# Designing an antibody against a muconolactone isomerase domain

Our target was a muconolactone isomerase domain-containing protein from an Actinomycetes bacterium. The site was a largely helical surface, flanked by strands and loops, where hydrophobic side chains lay among charged ones.

Here is the target sequence: MLFHVDARIPEGVDITPLLADEVAAVAELRRIGFIEQLFRRPDGSGAYLIVESESEATAQDTLDALPFPRAGLMVMYVTAIERM

The binder was an antibody Fv, and it started as: VH: DVQLQESGPSLVKPSQTLSLTCSVTGDTSSILFLSWIRKFPGNRLEYMGFVFGEVNAKYNPSLKSRISITRDTSKNQYYLDLNSVTTEDTATYYCANLSLDYWGQGTLVTVSA VL: DIVLTQSPATLSVTPGNSVSLSCRASQSVRDRLHWYQQKSHESPRLLIKYADELESGIPSRFSGSGSGTDFTLSINSVETEDFGMYFCQQARFSSTTFGGGTKLEIK

Residues are numbered sequentially along each chain. Everything you will hear about structure and binding was predicted from models of the complex, and none of it was measured.

## The heavy-chain loops and the light-chain edge

We began with heavy-chain Leu98Glu and light-chain Arg32Ile, which scored far below the start. Leu98, in CDR-H3, had rested against target Glu28, Leu29 and Ile32, while light-chain Arg32 had hydrogen-bonded to the backbone of target Glu36. The variant could not be placed reliably. Burying an acid beside another acid may have been costly, though either edit could have been responsible.

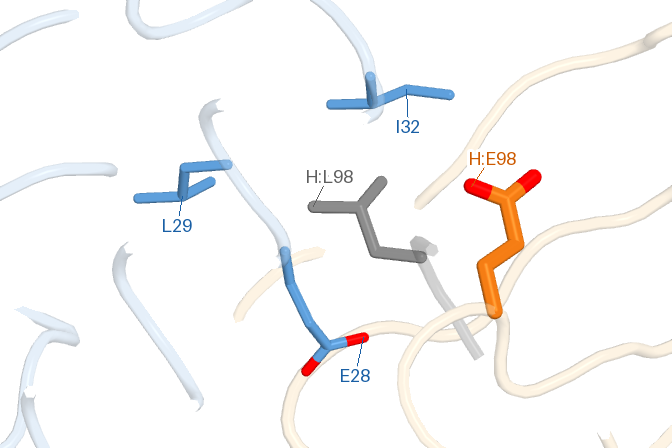
Heavy-chain Leu98Glu is overlaid on the earlier pose near target Glu28, Leu29 and Ile32, with the old side chain gray, the new one orange and the target blue. These views use one predicted model apiece and draw its polar contacts as dashes; a bond that most other predictions lack is treated as absent in the text.

With heavy-chain Phe33Trp/Ser99Arg and light-chain Arg30Lys, computed binding went down sharply. Phe33 had touched target Leu29 and Ala65, Ser99 had lain against target Glu28 and Arg31, and light-chain Arg30 had bonded to the target Glu36 backbone. No dependable pose emerged, perhaps because the larger heavy-chain residues crowded the interface.

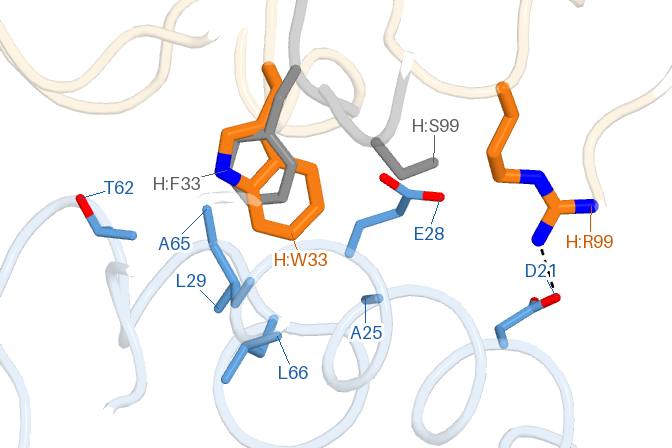
Heavy-chain Phe33Trp/Ser99Arg is shown with target Glu28, Leu29 and Ala65.

Heavy-chain Asn56Met, in CDR-H2, was predicted to bind more weakly than the start. The polar asparagine had leaned on target Asp61. With methionine the placement was uncertain, so the contacts offered no explanation.

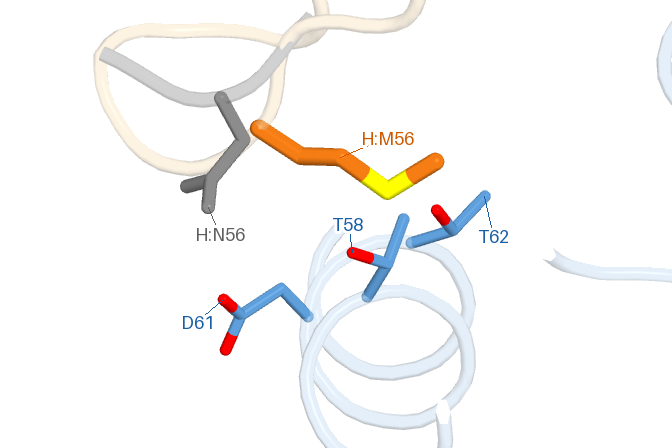
Heavy-chain Asn56Met is overlaid on the earlier pose near target Thr58, Asp61 and Thr62.

Light-chain Arg30Gly/Ser94Leu also scored below the start. It removed the arginine that bonded to the target Glu36 backbone and the serine hydroxyl beside target Glu52. Losing those polar anchors may explain why the model found no convincing fit.

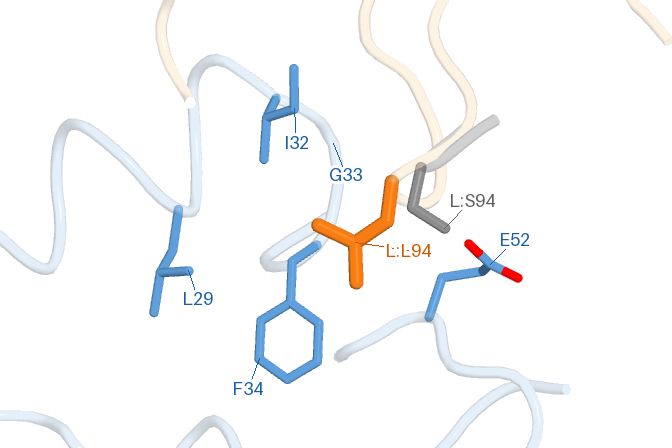
Light-chain Ser94Leu is overlaid on the earlier pose near target Ile32, Phe34 and Glu52.

Heavy-chain Phe33Ile, in CDR-H1, made the modelled interaction much weaker. The ring had spanned target Leu29 and Ala65, and with isoleucine the pose was unresolved. Being hydrophobic was apparently insufficient here, and shape probably mattered.

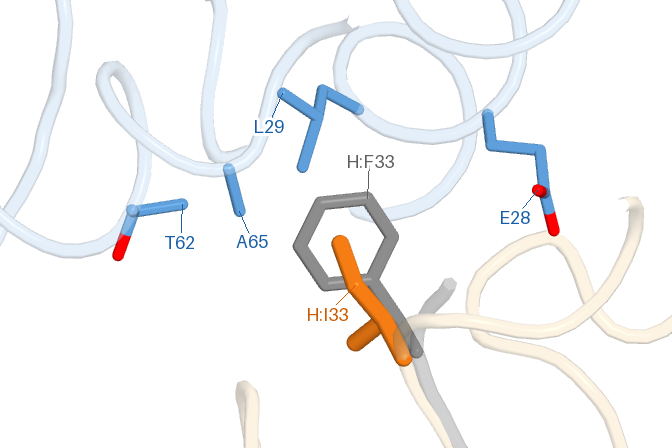
Heavy-chain Phe33Ile is overlaid on the earlier pose near target Leu29 and Ala65.

Heavy-chain Phe33Trp/Asn97Ala was predicted to be very harmful. It enlarged that same ring and removed an amide that had grazed target Glu28, leaving no trustworthy pose. Both tryptophan designs had scored poorly, although neither tested it alone.

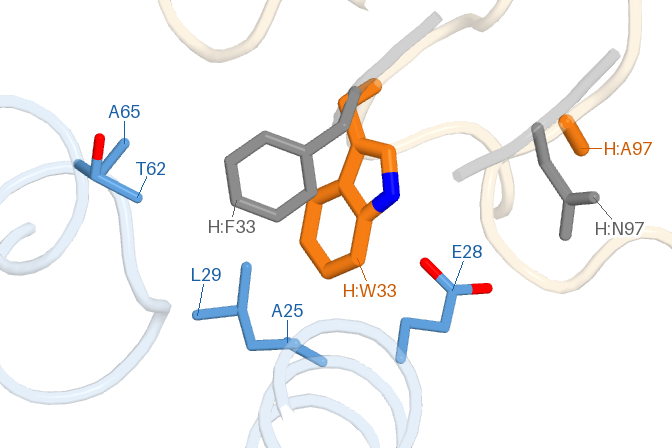
Heavy-chain Phe33Trp/Asn97Ala is shown with target Glu28, Leu29 and Ala65.

Heavy-chain Ile31Arg/Ser99Ala scored above the start and became the best design so far. Ile31 had made no lasting contact, and the arginine just reached target Glu28. Alanine kept the serine's packing and backbone hydrogen bonds to target Glu28 and Arg31, so the hydroxyl appeared dispensable. An added positive charge near an acidic helix may have helped, but the edits were not separated.

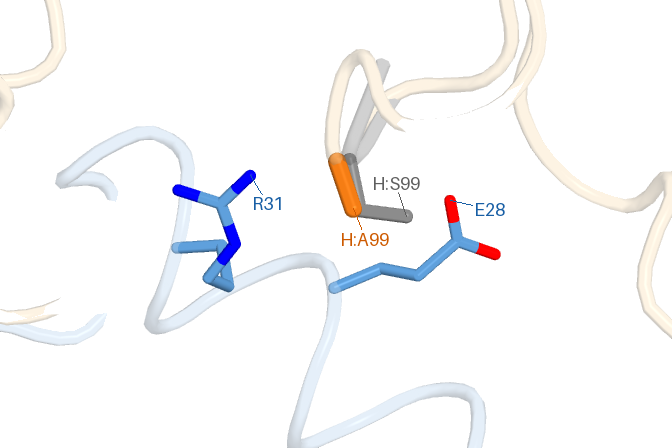
Heavy-chain Ser99Ala is shown with target Glu28 and Arg31.

## CDR-H2 and CDR-L3

On that background, heavy-chain Gly53Leu/Asn56Met with light-chain Arg92Ser was predicted to bind more tightly, and all three edits were carried forward. Leu53 met target Arg70, where glycine had made no steady contact. Met56 settled on target Thr62, whereas asparagine had only brushed target Asp61. Ser92, lightly touching target Ile32, gave up the arginine's salt bridge to target Glu36 but also its likely repulsion from target Arg83.

The pose shifted as well. Heavy-chain Lys58 gained a salt bridge to target Glu54, while heavy-chain Tyr47 left target Ile32. Notice that Asn56Met had scored below the start on its own, so it either depended on this new setting or was outweighed by its companions.

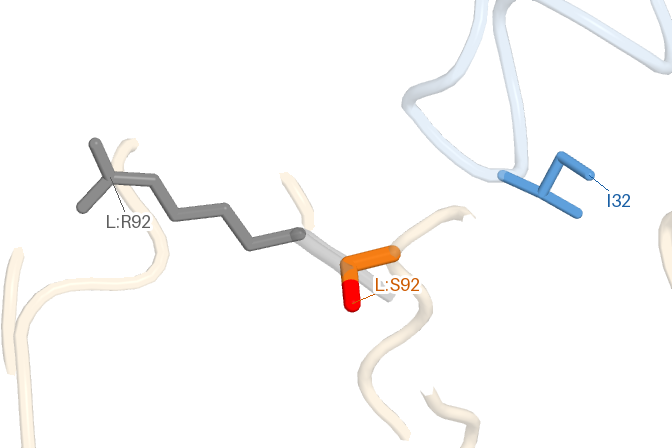
Light-chain Arg92Ser is shown near target Ile32, with the old binder overlaid on the new pose.

## CDR-H3 and the helix around target Glu28

Heavy-chain Ala99Leu sent computed binding far below the best design so far. Alanine had sat close against target Glu28 and Arg31, bonding through its backbone, and leucine gave no reliable pose. Together with the earlier arginine, this suggested room for only a small side chain.

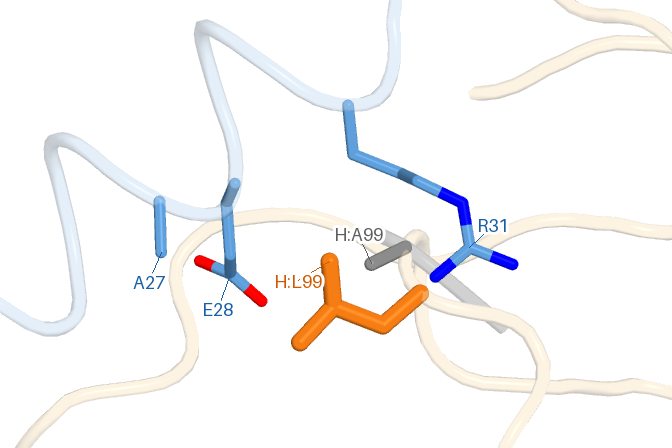
Heavy-chain Ala99Leu is shown with target Ala27, Glu28 and Arg31.

Heavy-chain Asn97His was predicted to be strongly harmful. In the current pose, asparagine hydrogen-bonded to target Glu28, but histidine hardly reached it, and heavy-chain Ala99 lost its hold on that glutamate too. New contacts, including a salt bridge from heavy-chain Arg31 to target Glu28, did not compensate. The ring probably disturbed the loop's close fit.

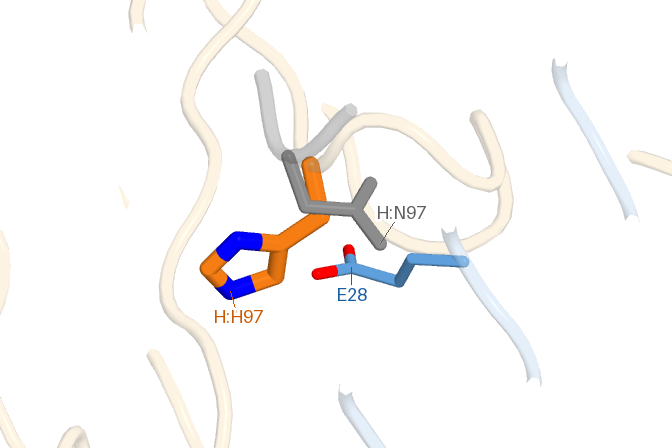
Heavy-chain Asn97His is shown with target Glu28.

With heavy-chain Lys58Tyr/Leu98Arg, the modelled interaction got far weaker. Lys58 had paired with target Glu54, and Leu98 had covered target Glu28 and Ile32. The binder's position became uncertain, plausibly from losing the salt bridge, putting a charge against Ile32, or both.

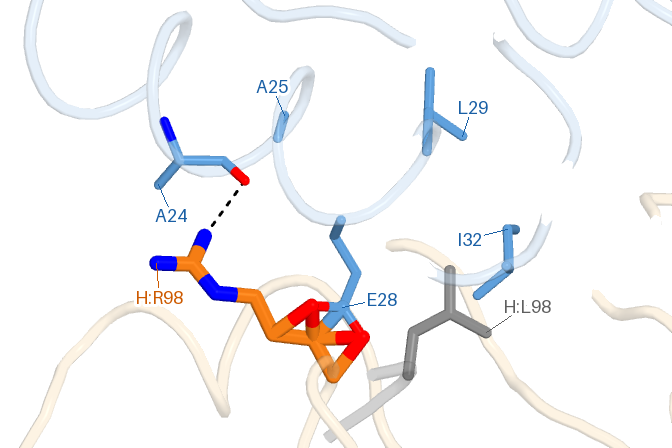
Heavy-chain Leu98Arg is shown with target Glu28, Leu29 and Ile32.

## CDR-H2 and the helix around target Ala65

Heavy-chain Phe52Leu scored far above the best design so far and took its place. Phenylalanine had lain on target Ala65 and Leu66, whereas leucine lay on Thr62 and Ala65. Heavy-chain Phe33 gained contact with target Ala65, and heavy-chain Arg31 formed a salt bridge with target Asp21, although heavy-chain Leu32 left target Ala25 and Pro67. The smaller side chain seemed to let the neighbouring loops settle more favorably.

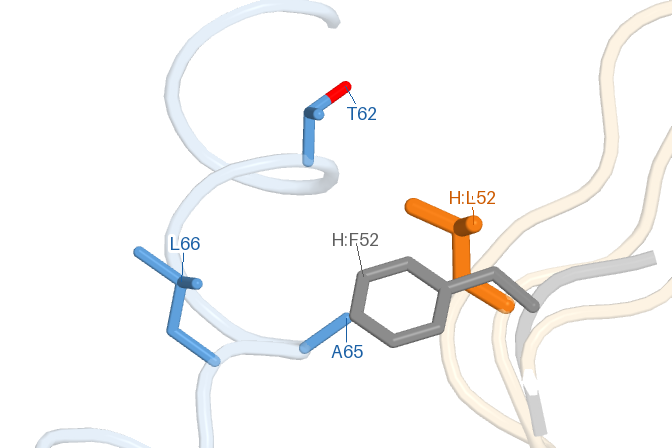
Heavy-chain Phe52Leu is shown with target Thr62, Ala65 and Leu66.

Adding heavy-chain Glu54Pro/Val55Ser and light-chain His34Phe lowered computed binding greatly. Heavy-chain Glu54 had formed a salt bridge with target Arg70, and Val55 had covered target Asp64 and Ala65. Neither replacement kept a steady contact. Light-chain Phe34 still lay against target Arg31, as histidine had, but heavy-chain Asp101 lost its salt bridge to that arginine. Any of these losses could have contributed.

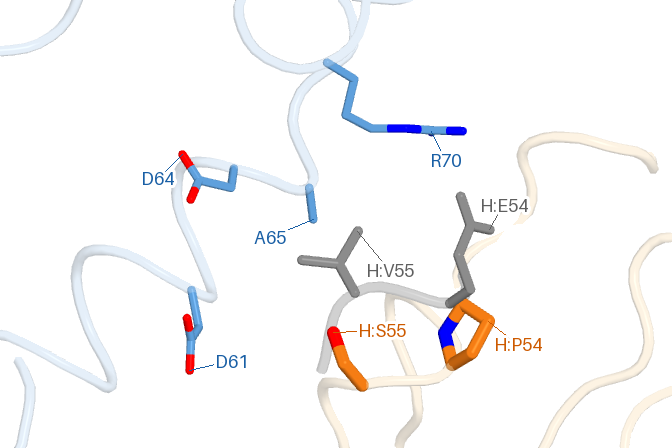
Heavy-chain Glu54Pro/Val55Ser is shown with target Asp64, Ala65 and Arg70.

## The charged rim and the patch at target Ile32

Heavy-chain Arg31Asn/Phe50Val/Lys58Gln was predicted to bind much more weakly. Asn31 traded the salt bridge with target Asp21 for contacts with target Pro67 and Arg70. Val50 fell short of target Ile32, which phenylalanine had reached, and Gln58 only skimmed target Glu54 and Thr58. The neutral amides seemed poor substitutes for charge pairs, though the lost ring may also have mattered.

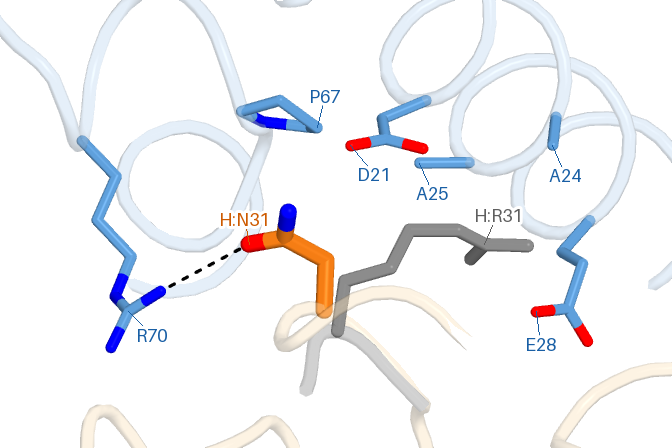
Heavy-chain Arg31Asn is shown with target Asp21, Pro67 and Arg70.

Heavy-chain Lys58Phe with light-chain Phe93Met scored far below the best design so far. Phe58 could not form the salt bridge to target Glu54. Light-chain Phe93 had nestled among target Ile32, Phe34, Ser53, Thr58 and Thr62, with a backbone hydrogen bond to Ile32. Methionine kept only the packing on Ile32 and Phe34, suggesting that it filled this pocket less well.

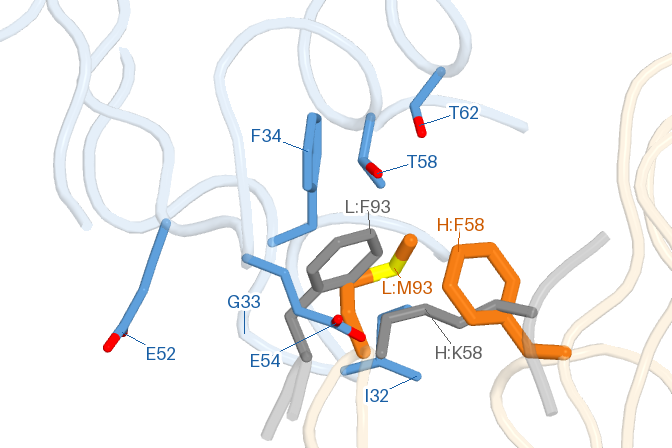
Light-chain Phe93Met and heavy-chain Lys58Phe are shown with target Ile32, Phe34, Glu54 and Thr58.

For heavy-chain Arg31Ile/Met56Ser/Leu98Met, the modelled interaction was again much weaker. Ile31 lost the pairing with target Asp21, and Ser56 lost the methionine's contact, by then with target Asp61. Met98 kept the backbone bond to target Glu28 and still touched Ile32, but no longer lay against Glu28. The cost may have been spread across these edits.

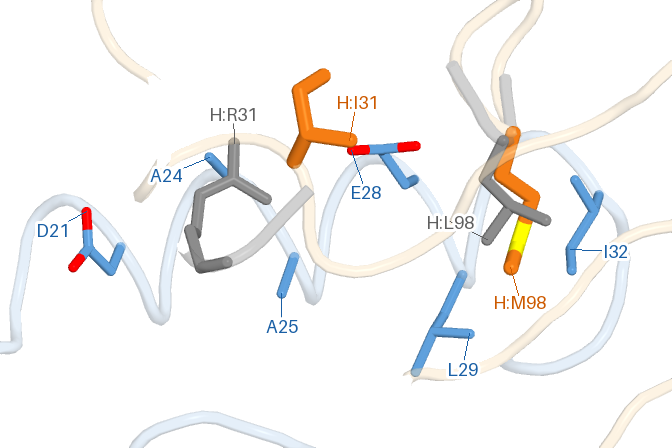
Heavy-chain Leu98Met and Arg31Ile are shown with target Asp21, Glu28 and Ile32.

Heavy-chain Leu98Phe alone was predicted to be severely harmful. The ring touched target Arg31 and Ile32, but leucine's packing and backbone bond to target Glu28 were gone. Heavy-chain Arg31 and Leu32 made backbone bonds to that glutamate instead, and the salt bridge to target Asp21 disappeared. The extra bulk probably pushed the loops out of place.

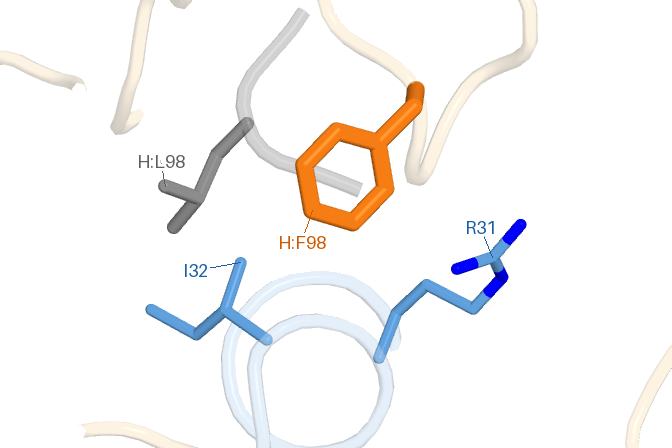
Heavy-chain Leu98Phe is shown near target Arg31 and Ile32, with the old binder overlaid on the new pose.

## The whole interface

The best design overall carried heavy-chain Ile31Arg/Phe52Leu/Gly53Leu/Asn56Met/Ser99Ala and light-chain Arg92Ser. It scored far above the start, and its interface was modelled with confidence.

Its sequence was: VH: DVQLQESGPSLVKPSQTLSLTCSVTGDTSSRLFLSWIRKFPGNRLEYMGFVLLEVMAKYNPSLKSRISITRDTSKNQYYLDLNSVTTEDTATYYCANLALDYWGQGTLVTVSA VL: DIVLTQSPATLSVTPGNSVSLSCRASQSVRDRLHWYQQKSHESPRLLIKYADELESGIPSRFSGSGSGTDFTLSINSVETEDFGMYFCQQASFSSTTFGGGTKLEIK

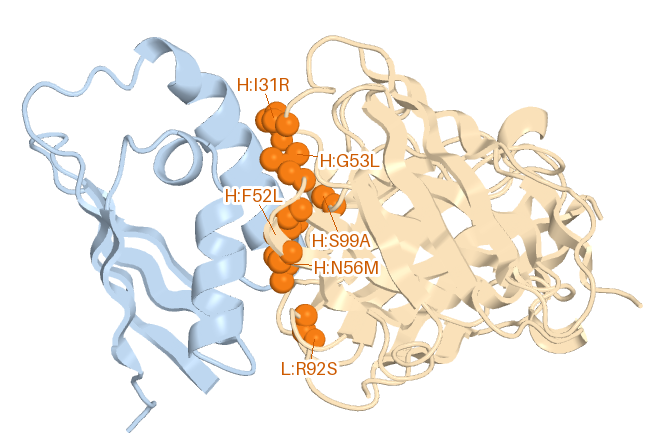
The final complex is shown with the target pale blue, the binder pale orange and the side chains that differ from the start as orange spheres.

So what did this target want? The predictions favored a close fit around target Glu28, Arg31 and Ile32. Heavy-chain Asn97, Leu98 and a small residue at 99 held the glutamate. Heavy-chain Asp101 and light-chain His34, Tyr36, Lys49 and Tyr50 surrounded the arginine, and the rings of heavy-chain Phe50 and light-chain Phe93 covered the isoleucine.

Around target Ala65, they favored heavy-chain Phe33, leucine rather than phenylalanine at 52, and hydrophobic neighbours at 53, 55 and 56. At the rim they favored complementary charges, with heavy-chain Arg31, Glu54 and Lys58 facing target Asp21, Arg70 and Glu54, respectively. The support for those neighbours and charges came from combined edits, so their individual worth remained uncertain.

The predictions argued most directly against bulkier residues at heavy-chain 97, 98 and 99, and against trading the heavy-chain Phe33 ring for isoleucine. Every design that replaced a residue in one of those three rim salt bridges also scored far lower.